# Fitting a nanobody to a helix and its neighboring strands

The target is an aspartate/glutamate/uridylate kinase domain-containing protein from Methyloceanibacter, possibly just one domain of it: MNAPLPTSASRRHASAARPAVVKLGGSVVRAGTLNGWLDVIADAQRPIVLVPGGGALADEVRDCQRQLGFGDVTAHRMALLAMDQLAWAIAGMRPGYEVGTAVEDLCATLQRGLIAVWAPPRWSRTGRISKRRGG

The starting binder is a 120-residue nanobody: QVQLQESGGGLVQPGGSLRLSCAASGSLGSSSAMGWYRQAPGKQREQVATITGRGKTSYADSVKGRFTISRDNAKNTVYLQMNSLKPEDTAVYYCNAAWLDRDLQAYESWGQGTQVTVSS

In silico complex, binder last:
Amino acid sequence: MNAPLPTSASRRHASAARPAVVKLGGSVVRAGTLNGWLDVIADAQRPIVLVPGGGALADEVRDCQRQLGFGDVTAHRMALLAMDQLAWAIAGMRPGYEVGTAVEDLCATLQRGLIAVWAPPRWSRTGRISKRRGG
Amino acid sequence: QVQLQESGGGLVQPGGSLRLSCAASGSLGSSSAMGWYRQAPGKQREQVATITGRGKTSYADSVKGRFTISRDNAKNTVYLQMNSLKPEDTAVYYCNAAWLDRDLQAYESWGQGTQVTVSS
């Protein structure tokens, strides 16, 4: 978030505030209150990175784990994907919300005055680095 | 920690009006929303209307033009004016409050619900 201000920089000065992280647990989807929360977050009038939980999608991972018997590492990776699915749903519901995976994406979104929705990397950095062919 | 007290439900004839009130036990601030959700027997809870601390409103399509939400921030109270009531508006109406504190931690509270019955 350290890009130099342009020469007519007064418009960009408001985006220099430190972003806050807001985590929404999966219960807001189950309760049907997500739309109200998206209004609250947009009305906060400061840079925000939204971290959605997996909600009902992550609950289904746990049900599948109980029925199919895969281990916790697999369940964790599936739960990360469930969080990504909710992140994309949020961005599809509201034009003021954009998904980002890398810090550069989040920063660019925040500089435009939008809410950045963090979709964590789908692949473990440790597992991807240690197992990555050609990379 | 924030408690919600609903009032104003009851029995009314089709075409009638009711006004629901929901008072919060403390200030929620401008980074907040209060509103009403309803649940009829055998149905999922649905949003009816919400209003933020800055006054942005949102309504379900089924109630637009008939219901009006308003908020008195000084009294920490939200109101739902329900006009032209129909039998399909029969439900338990729940007040909800959602807010961010100074540290941007998210909180939510629900009321106990108030019955609205529209019947001749």
């Amino acid at each position: 978030m350290n890009a130099p201000l342009p020469t007519s920089a007064s418009r960009r000065h408001a985006s220099a505030a430190r972003p806050a992280v807001v985590k929404l647990g999966g219960s807001v989807v189950r309760a049907g209150t997500l739309n109200g929360w998206l209004d609250v977050i947009a009305d906060a009038q400061r840079p925000i990175v939204l971290v959605p939980g997996g909600g009902a999608l992550a609950d289904e991972v746990r049900d599948c784990q109980r029925q199919l018997g895969f281990g916790d590492v697999t369940a964790h990776r599936m739960a990360l994907l469930a969080m990504d699915q909710l992140a994309w749903a949020i961005a599809g519901m509201r034009p003021g919300y954009e998904v980002g995976t890398a810090v550069e994406d989040l920063c660019a979104t925040l500089q435009r005055g939008l809410i950045a929705v963090w979709a964590p990397p789908r692949w473990s950095r440790t597992g991807r680095i240690s197992k990555r062919r050609g990379g | 920690q924030v408690q919600l007290q609903e009032s104003g439900g009851g029995l009314v004839q089709p075409g009638g009006s009711l006004r629901l009130s929901c008072a919060a036990s403390g200030s929620l601030g401008s980074s907040s929303a209060m509103g009403w959700y309803r649940q009829a027997p055998g149905k999922q809870r649905e949003q009816v209307a919400t209003i933020t601390g800055r006054g942005k409103t949102s309504y379900a399509d089924s109630v637009k033009g008939r219901f009006t939400i308003s908020r008195d921030n000084a009294k920490n109270t939200v109101y739902l004016q329900m006009n032209s009531l129909k039998p399909e508006d029969t439900a338990v109406y729940y007040c909800n409050a959602a807010w961010l504190d100074r540290d941007l931690q998210a909180y939510e509270s629900w009321g106990q619900g108030t019955q609205v019955t529209v019947s001749s």

The site centers on a helical stretch of the target. Thr33, Gly36, Trp37 and Val40 form a largely nonpolar face, with acidic Asp39 and Asp43 alongside. Strand residues Ala20, Val22 and Ile48 lie nearby, as does a loop bearing Gln45 and Arg46. The binder's CDR2 meets the aspartates, its CDR3 covers Trp37 and the strand, and its framework residues Tyr37 and Trp110 rest against Thr33. Numbering runs sequentially along each chain, without an antibody scheme.

Every structure and outcome here is computed, and no binding was measured. Each variant makes two changes to the parent, the best design so far, so their separate effects are usually uncertain.

## Along the target helix

For the binder carrying Ala33Ile and Glu108Ser, predicted association is disfavored relative to the parent. In CDR1, isoleucine fills out the light contact that alanine makes with the target's Gly36 and Val40. In CDR3, however, the shorter serine gives up glutamate's hydrogen bonds to the target's Thr33 and Trp37. The binder's Thr52 also loses its packing against both aspartates, and its Arg54 loses a hydrogen bond to Gln45. The new nonpolar contact apparently does not cover these losses.

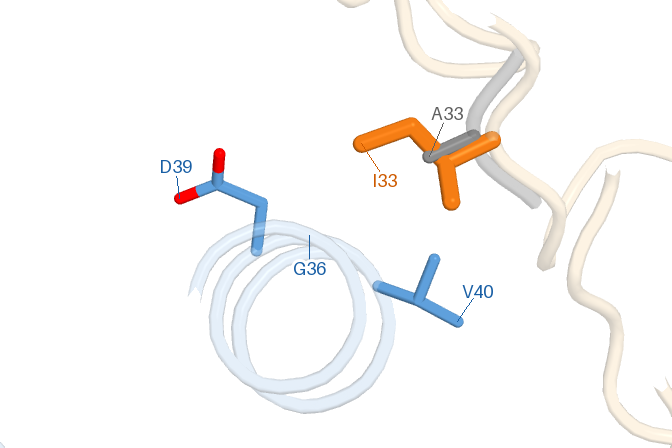
Ala33Ile beside the target's Gly36, Asp39 and Val40, with the old side chain in gray, the new one in orange and target residues in blue. Here and below, any dashes link polar atoms that lie close in one sampled model; the discussion ignores those that don't recur across predictions.

Arg54Asn with Ala98Gly may render the binder less potent than the parent. In CDR2, Arg54 lies along the target's Asp43 and Gln45, hydrogen-bonding to Gln45 and to the backbone of Asp43. In CDR3, Ala98 touches the target's Trp37. Asparagine has less reach and glycine has no side chain, so both patches could suffer, but the variant yields no reliable structure to inspect.

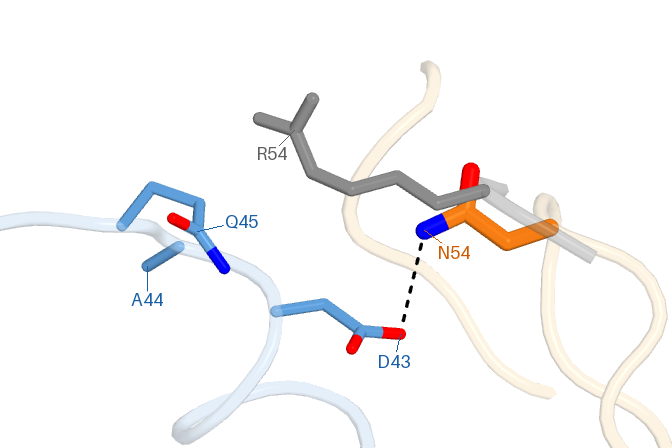
Arg54Asn with the target's Asp43, Ala44 and Gln45.

With Leu100Ile and Ala106Ile, both in CDR3, modelled association seems to deteriorate sharply. The parent's Leu100 nestles among the target's Val22, Trp37 and Val40, while its Ala106 sits against Trp37. Isoleucine is suitably greasy, but it branches next to the backbone and may fit poorly at either position. That remains a guess, because the binder's placement becomes uncertain.

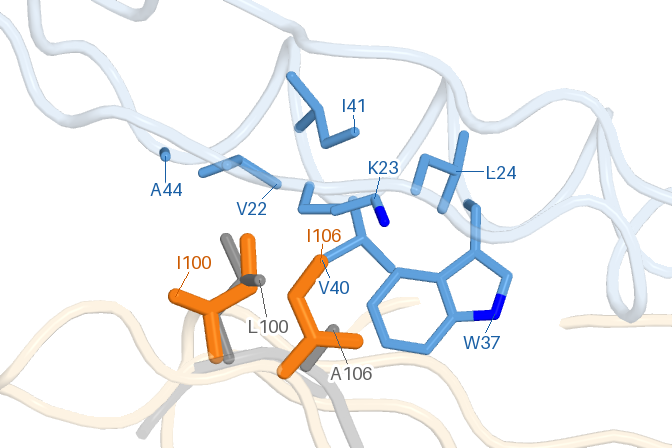
Leu100Ile and Ala106Ile near the target's Val22, Leu24, Trp37 and Val40.

## The strand, Trp37 and the aspartates

Thr52Lys with Leu104Phe is expected to impair binding. In CDR2, lysine turns threonine's hydrogen bond with the target's Asp43 into a salt bridge. In CDR3, phenylalanine keeps leucine's contacts with the target's Ala20 and Arg46 but swaps Val22 for Ala44. Meanwhile, the binder's Lys56 loses its salt bridge to Asp39, and Arg54 loses its Asp43 packing and Gln45 hydrogen bond. Another long, positive side chain may simply compete with those already there.

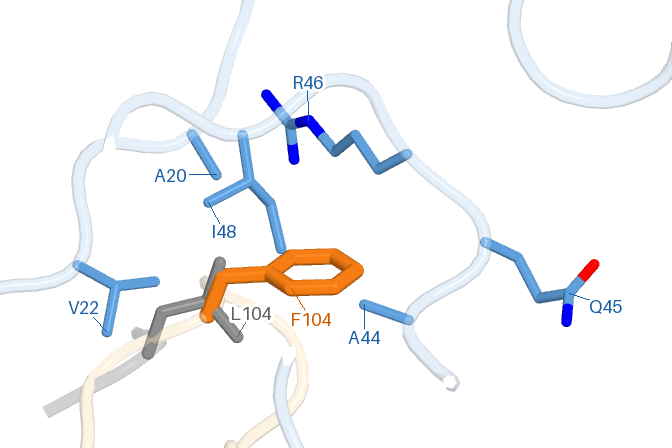
Leu104Phe among the target's Ala20, Val22, Ala44 and Arg46.

The Trp99Tyr and Leu104Arg variant is one to drop, with weaker predicted binding. Either aromatic at CDR3 position 99 only grazes the target's Trp37. Arg104 retains Ala20 but loses Val22 and Arg46, plausibly because a positive charge suits neither a nonpolar patch nor another arginine. The binder's Ser31 gains contact with Ala44, while Leu100 comes away from Trp37.

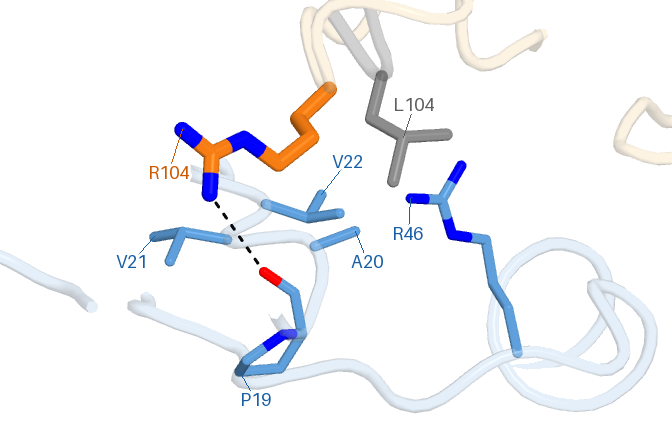
Leu104Arg near the target's Ala20, Val22 and Arg46.

With Asn96Tyr and Ala106Gly in CDR3, computed association is on par with the parent. Where asparagine only brushes the target's Thr33, tyrosine leans against it and hydrogen-bonds to Trp37. Glycine gives up most of alanine's contact with Trp37, and the binder's Glu108 loses its hydrogen bond to Thr33. Gains and losses may cancel, and the parent stays.

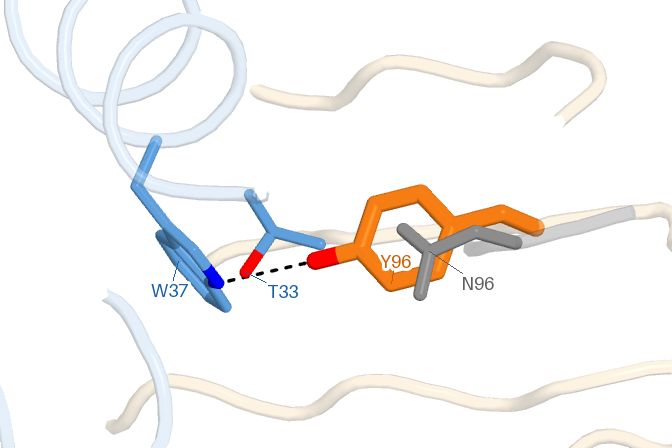
Asn96Tyr beside the target's Thr33 and Trp37.

Thr52Lys paired with Trp99Ile may make the binder far less potent. No dependable placement emerges. Lysine replaces a compact hydrogen-bonding partner for the target's Asp43, but the earlier Lys52 variant still found a pose. Since Trp99 hardly meets the target, the contacts do not explain the size of the decline. Its ring might support the CDR3 loop itself.

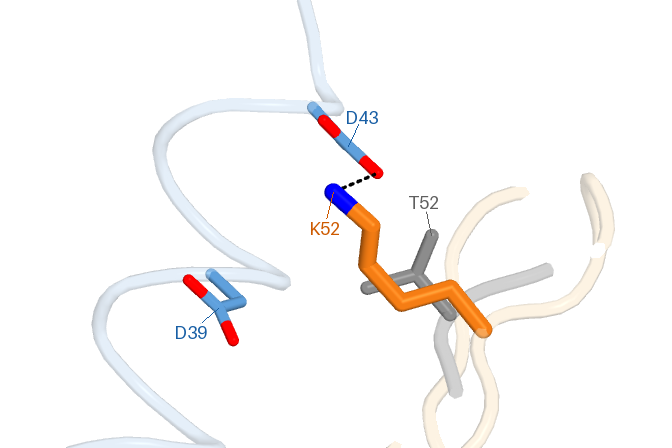
Thr52Lys with the target's Asp39 and Asp43.

With Ser31Ala and Leu100Ala, predicted association falls off steeply, and the pose is again unresolved. Ser31, in CDR1, only skims the target's Val40 and Ala44. Leu100 spans Val22, Trp37 and Val40, which a lone methyl group is unlikely to manage. The missing leucine is the likelier cause, though this pair cannot establish that.

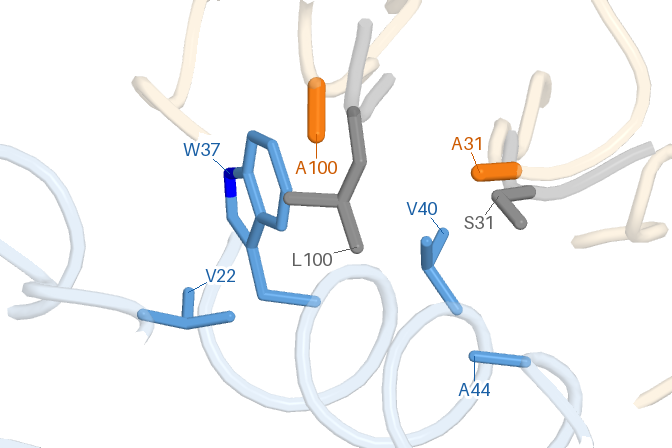
Leu100Ala and Ser31Ala near the target's Val22, Trp37, Val40 and Ala44.

## CDR2 and CDR3 on either side of the helix

Lys56Arg with Thr57Ile, both in CDR2, is predicted to improve binding. Lys56 forms a salt bridge with the target's Asp39 but sits near the like charge of the target's Arg94. Arg56 lies against both aspartates and bridges to Asp43, with that close approach of like charges no longer seen. The binder's Ser58 picks up a hydrogen bond to Asp39, so each aspartate has a polar partner. Position 57 makes no lasting contact before or after, which suggests that arginine matters more. Both changes enter the parent.

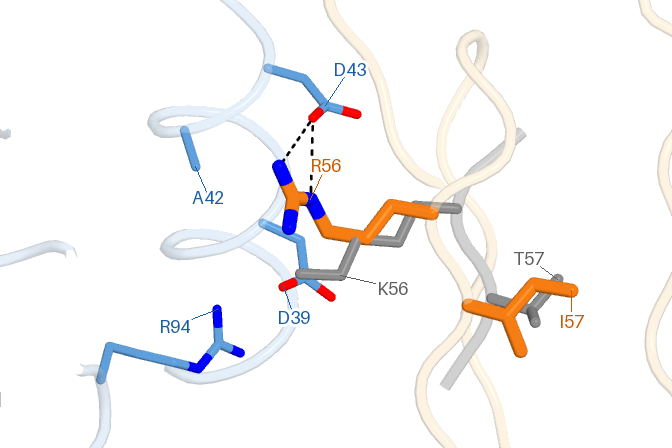
Lys56Arg and Thr57Ile with the target's Asp39, Asp43 and Arg94.

The Leu104Ala and Ala106Pro variant is a keeper, expected to bind better than the parent. Ala104 retains only glancing contact with the target's Ala20, Val21, Val22 and Arg46, while proline preserves the contact with Trp37. The binder's Leu100 settles against Val22, and the backbone of its Arg102 gains a hydrogen bond to Arg46, although Glu108 loses packing against Thr33. Proline may stiffen CDR3 in a useful shape while the smaller alanine lets it seat differently. Both changes carry forward.

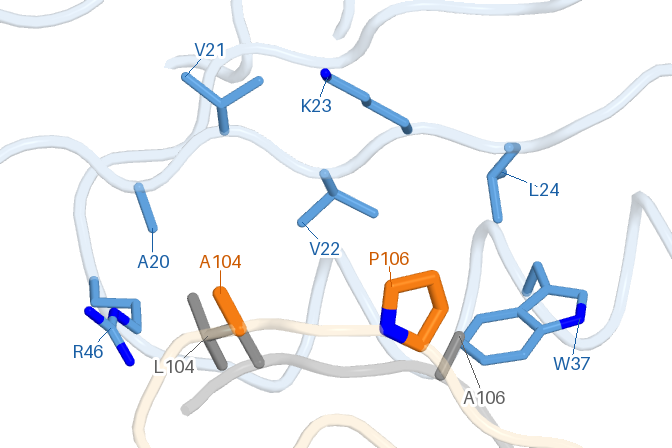
Leu104Ala and Ala106Pro near the target's Ala20, Val22, Trp37 and Arg46.

For the binder carrying Arg54Lys and Arg56His, modelled association matches the parent's. Lysine preserves the hydrogen bonds to the target's Gln45 and Asp43 backbone, though it no longer lies against Gln45. Histidine loses the salt bridge and makes only faint contact with the aspartates. The contacts do not explain why this costs so little. Neither change is kept.

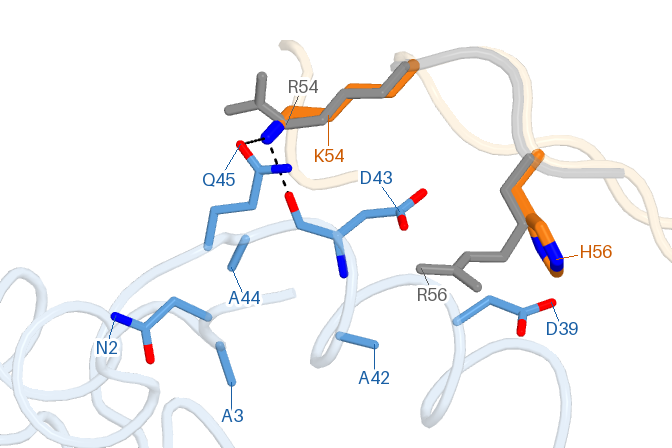
Arg54Lys and Arg56His beside the target's Asp39, Asp43 and Gln45.

Ala98Leu with Tyr107His, both in CDR3, may render the binder more potent. Alanine reaches only the target's Trp37, whereas leucine also covers Thr33 and Gly36. A glycine leaves room on a helix surface, and leucine seems well shaped to occupy it. Position 107 just grazes Trp37 with either side chain, so leucine is the more plausible contributor. Both changes join the parent.

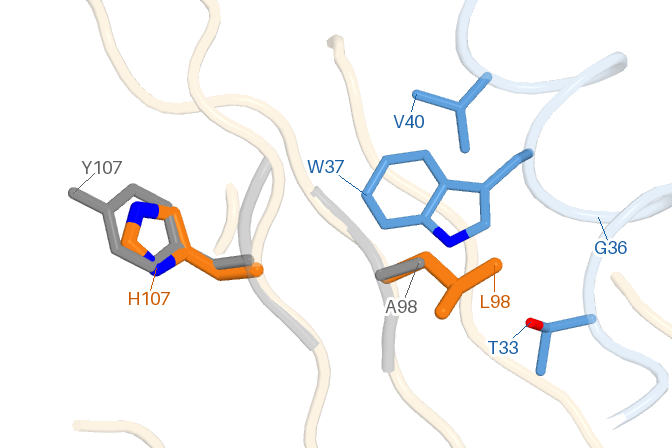
Ala98Leu and Tyr107His with the target's Thr33, Gly36, Trp37 and Val40.

## Around Asp43, Trp37 and Val40

With Arg56Tyr and Leu100Pro, computed association seems to deteriorate severely. Tyrosine touches the target's Asp39 but loses Asp43 and the salt bridge. Proline leaves Val22 and scarcely reaches Trp37 and Val40. The binder's Glu108 regains hydrogen bonds to Thr33 and Trp37, apparently too little to offset damage to both the acidic and nonpolar patches.

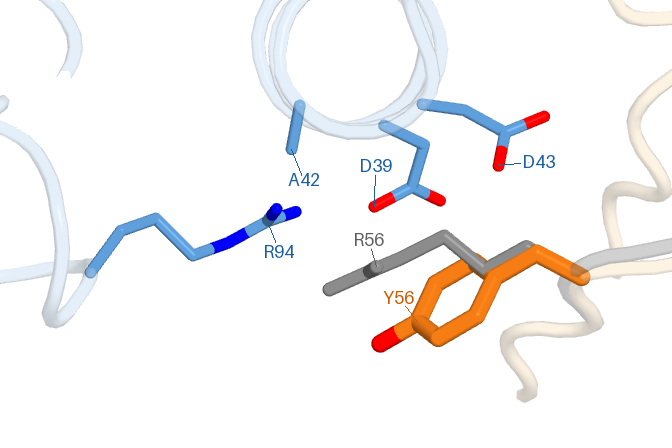
Arg56Tyr near the target's Asp39, Asp43 and Arg94.

Arg56Leu with Pro106Phe is predicted to impair binding greatly. Leucine keeps contact with the target's Asp39 but cannot form a salt bridge to Asp43, although the backbone of the binder's Arg54 gains a hydrogen bond there. Phenylalanine extends beyond Trp37 to the target's Val22, Leu24 and Ile41. That looks attractive, yet the binder's Leu100 loses Trp37 and Val40, and Leu98 loses Thr33. The large ring may be prying its neighbors off the helix.

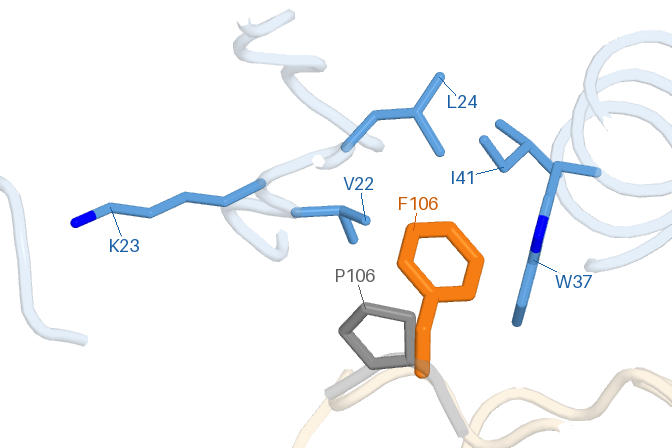
Pro106Phe among the target's Val22, Leu24, Trp37 and Ile41.

The Leu98Asp and Ala104Tyr variant shows no clear gain or loss in predicted binding. Aspartate gives up the target's Thr33 and Gly36 but stays against Trp37 and hydrogen-bonds to it. Tyrosine makes fuller contact than alanine, meeting Ala20, Arg46 and Ile48, while the binder's Arg54 loses its hydrogen bond to Gln45. These effects may balance, and they show that position 104 can accommodate a large residue. The parent is unchanged.

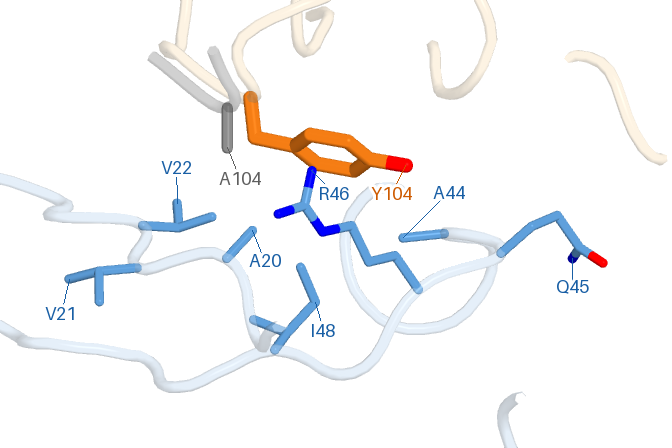
Ala104Tyr beside the target's Ala20, Arg46 and Ile48.

## The nonpolar patch and the Gln45–Arg46 loop

For the binder carrying Arg54Lys and Leu100Tyr, association is expected to be less favorable than the parent's. Lysine keeps its hydrogen bond to the backbone of the target's Asp43 but loses the one to Gln45. Tyrosine covers Trp37 and Val40 but misses Val22, and the binder's Glu108 again bonds to Thr33 and Trp37. Lys54 was tolerated alongside His56, so suspicion falls mainly on the flat ring replacing leucine.

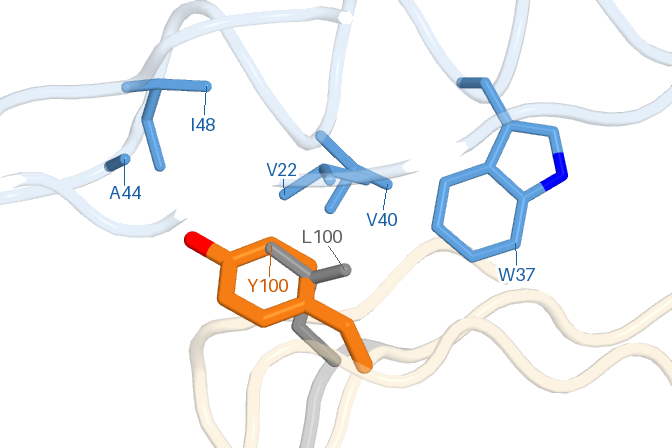
Leu100Tyr with the target's Val22, Trp37 and Val40.

Ser31Gln with Arg102Tyr may leave the binder about as potent as the parent. Glutamine reaches farther than serine, resting against the target's Ala44 and hydrogen-bonding to Arg46. In CDR3, Arg102 has only a light touch on Arg46, and tyrosine makes no consistent contact. The added hydrogen bond brings no evident benefit, perhaps because it lies at the rim. Neither change is adopted.

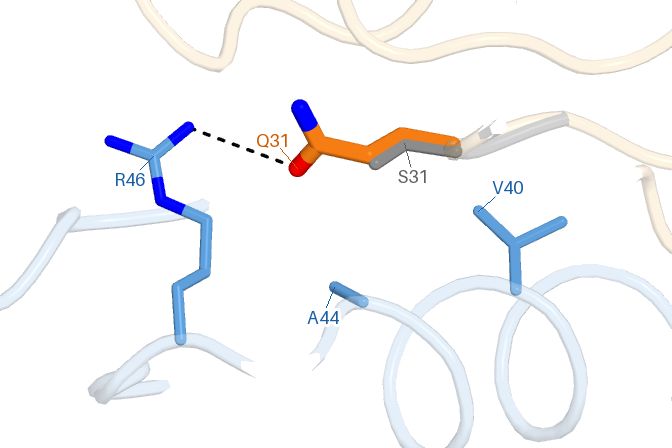
Ser31Gln near the target's Val40, Ala44 and Arg46.

With Leu98Ile and Leu100Val, modelled association seems to weaken. Ile98 keeps the target's Gly36 and Trp37 but trades Thr33 for Val40. Val100 retains only Val40, leaving Val22 and Trp37. Both replacements are nonpolar, so the decline probably reflects shape and reach. The parent keeps its leucines.

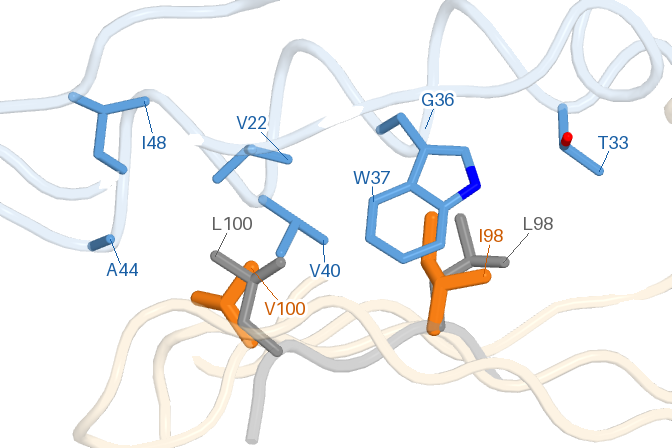
Leu98Ile and Leu100Val among the target's Val22, Thr33, Gly36, Trp37 and Val40.

## The assembled interface

The best design carries Lys56Arg, Thr57Ile, Ala98Leu, Leu104Ala, Ala106Pro and Tyr107His. It is predicted to bind far better than the starting nanobody, and its interface is modelled with confidence.

Its sequence is: QVQLQESGGGLVQPGGSLRLSCAASGSLGSSSAMGWYRQAPGKQREQVATITGRGRISYADSVKGRFTISRDNAKNTVYLQMNSLKPEDTAVYYCNALWLDRDAQPHESWGQGTQVTVSS

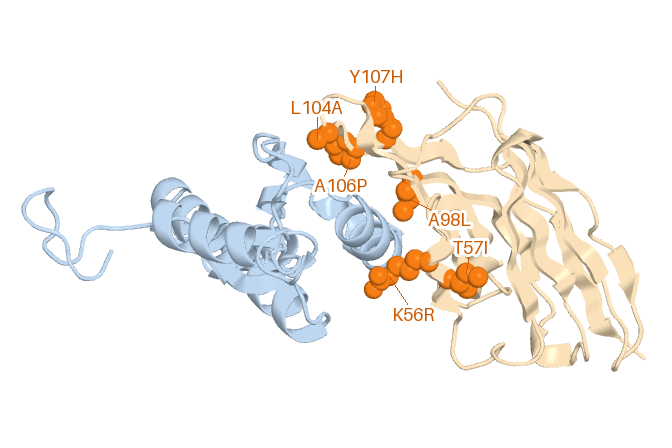
The whole final complex, with the target in pale blue, the binder in pale orange and side chains that differ from the start as orange spheres.

## What this target wants

The predictions favor well-shaped nonpolar side chains around the target's Trp37. The binder's Leu100 links Val22, Trp37 and Val40, and every variant replacing it fares worse, though always with a second change. Leu98 covers Thr33, Gly36 and Trp37, compact Pro106 sits against Trp37, and framework Tyr37 and Trp110 flank Thr33. Position 104 is more permissive, with alanine in the best design and tyrosine tolerated in one pairing.

At the target's Asp39, Asp43 and Gln45, the predictions favor polar partners of mixed lengths: small hydrogen-bonding residues at binder positions 52 and 58, a long basic residue at 54, and arginine at 56, where histidine is also tolerated in one pairing.

They lean against lysine at 52, leucine or tyrosine at 56, arginine at 104, bulky residues at 106 and any substitute tried for Leu100. Across these models, a new contact tends to be a poor bargain when it comes with the loss of established ones.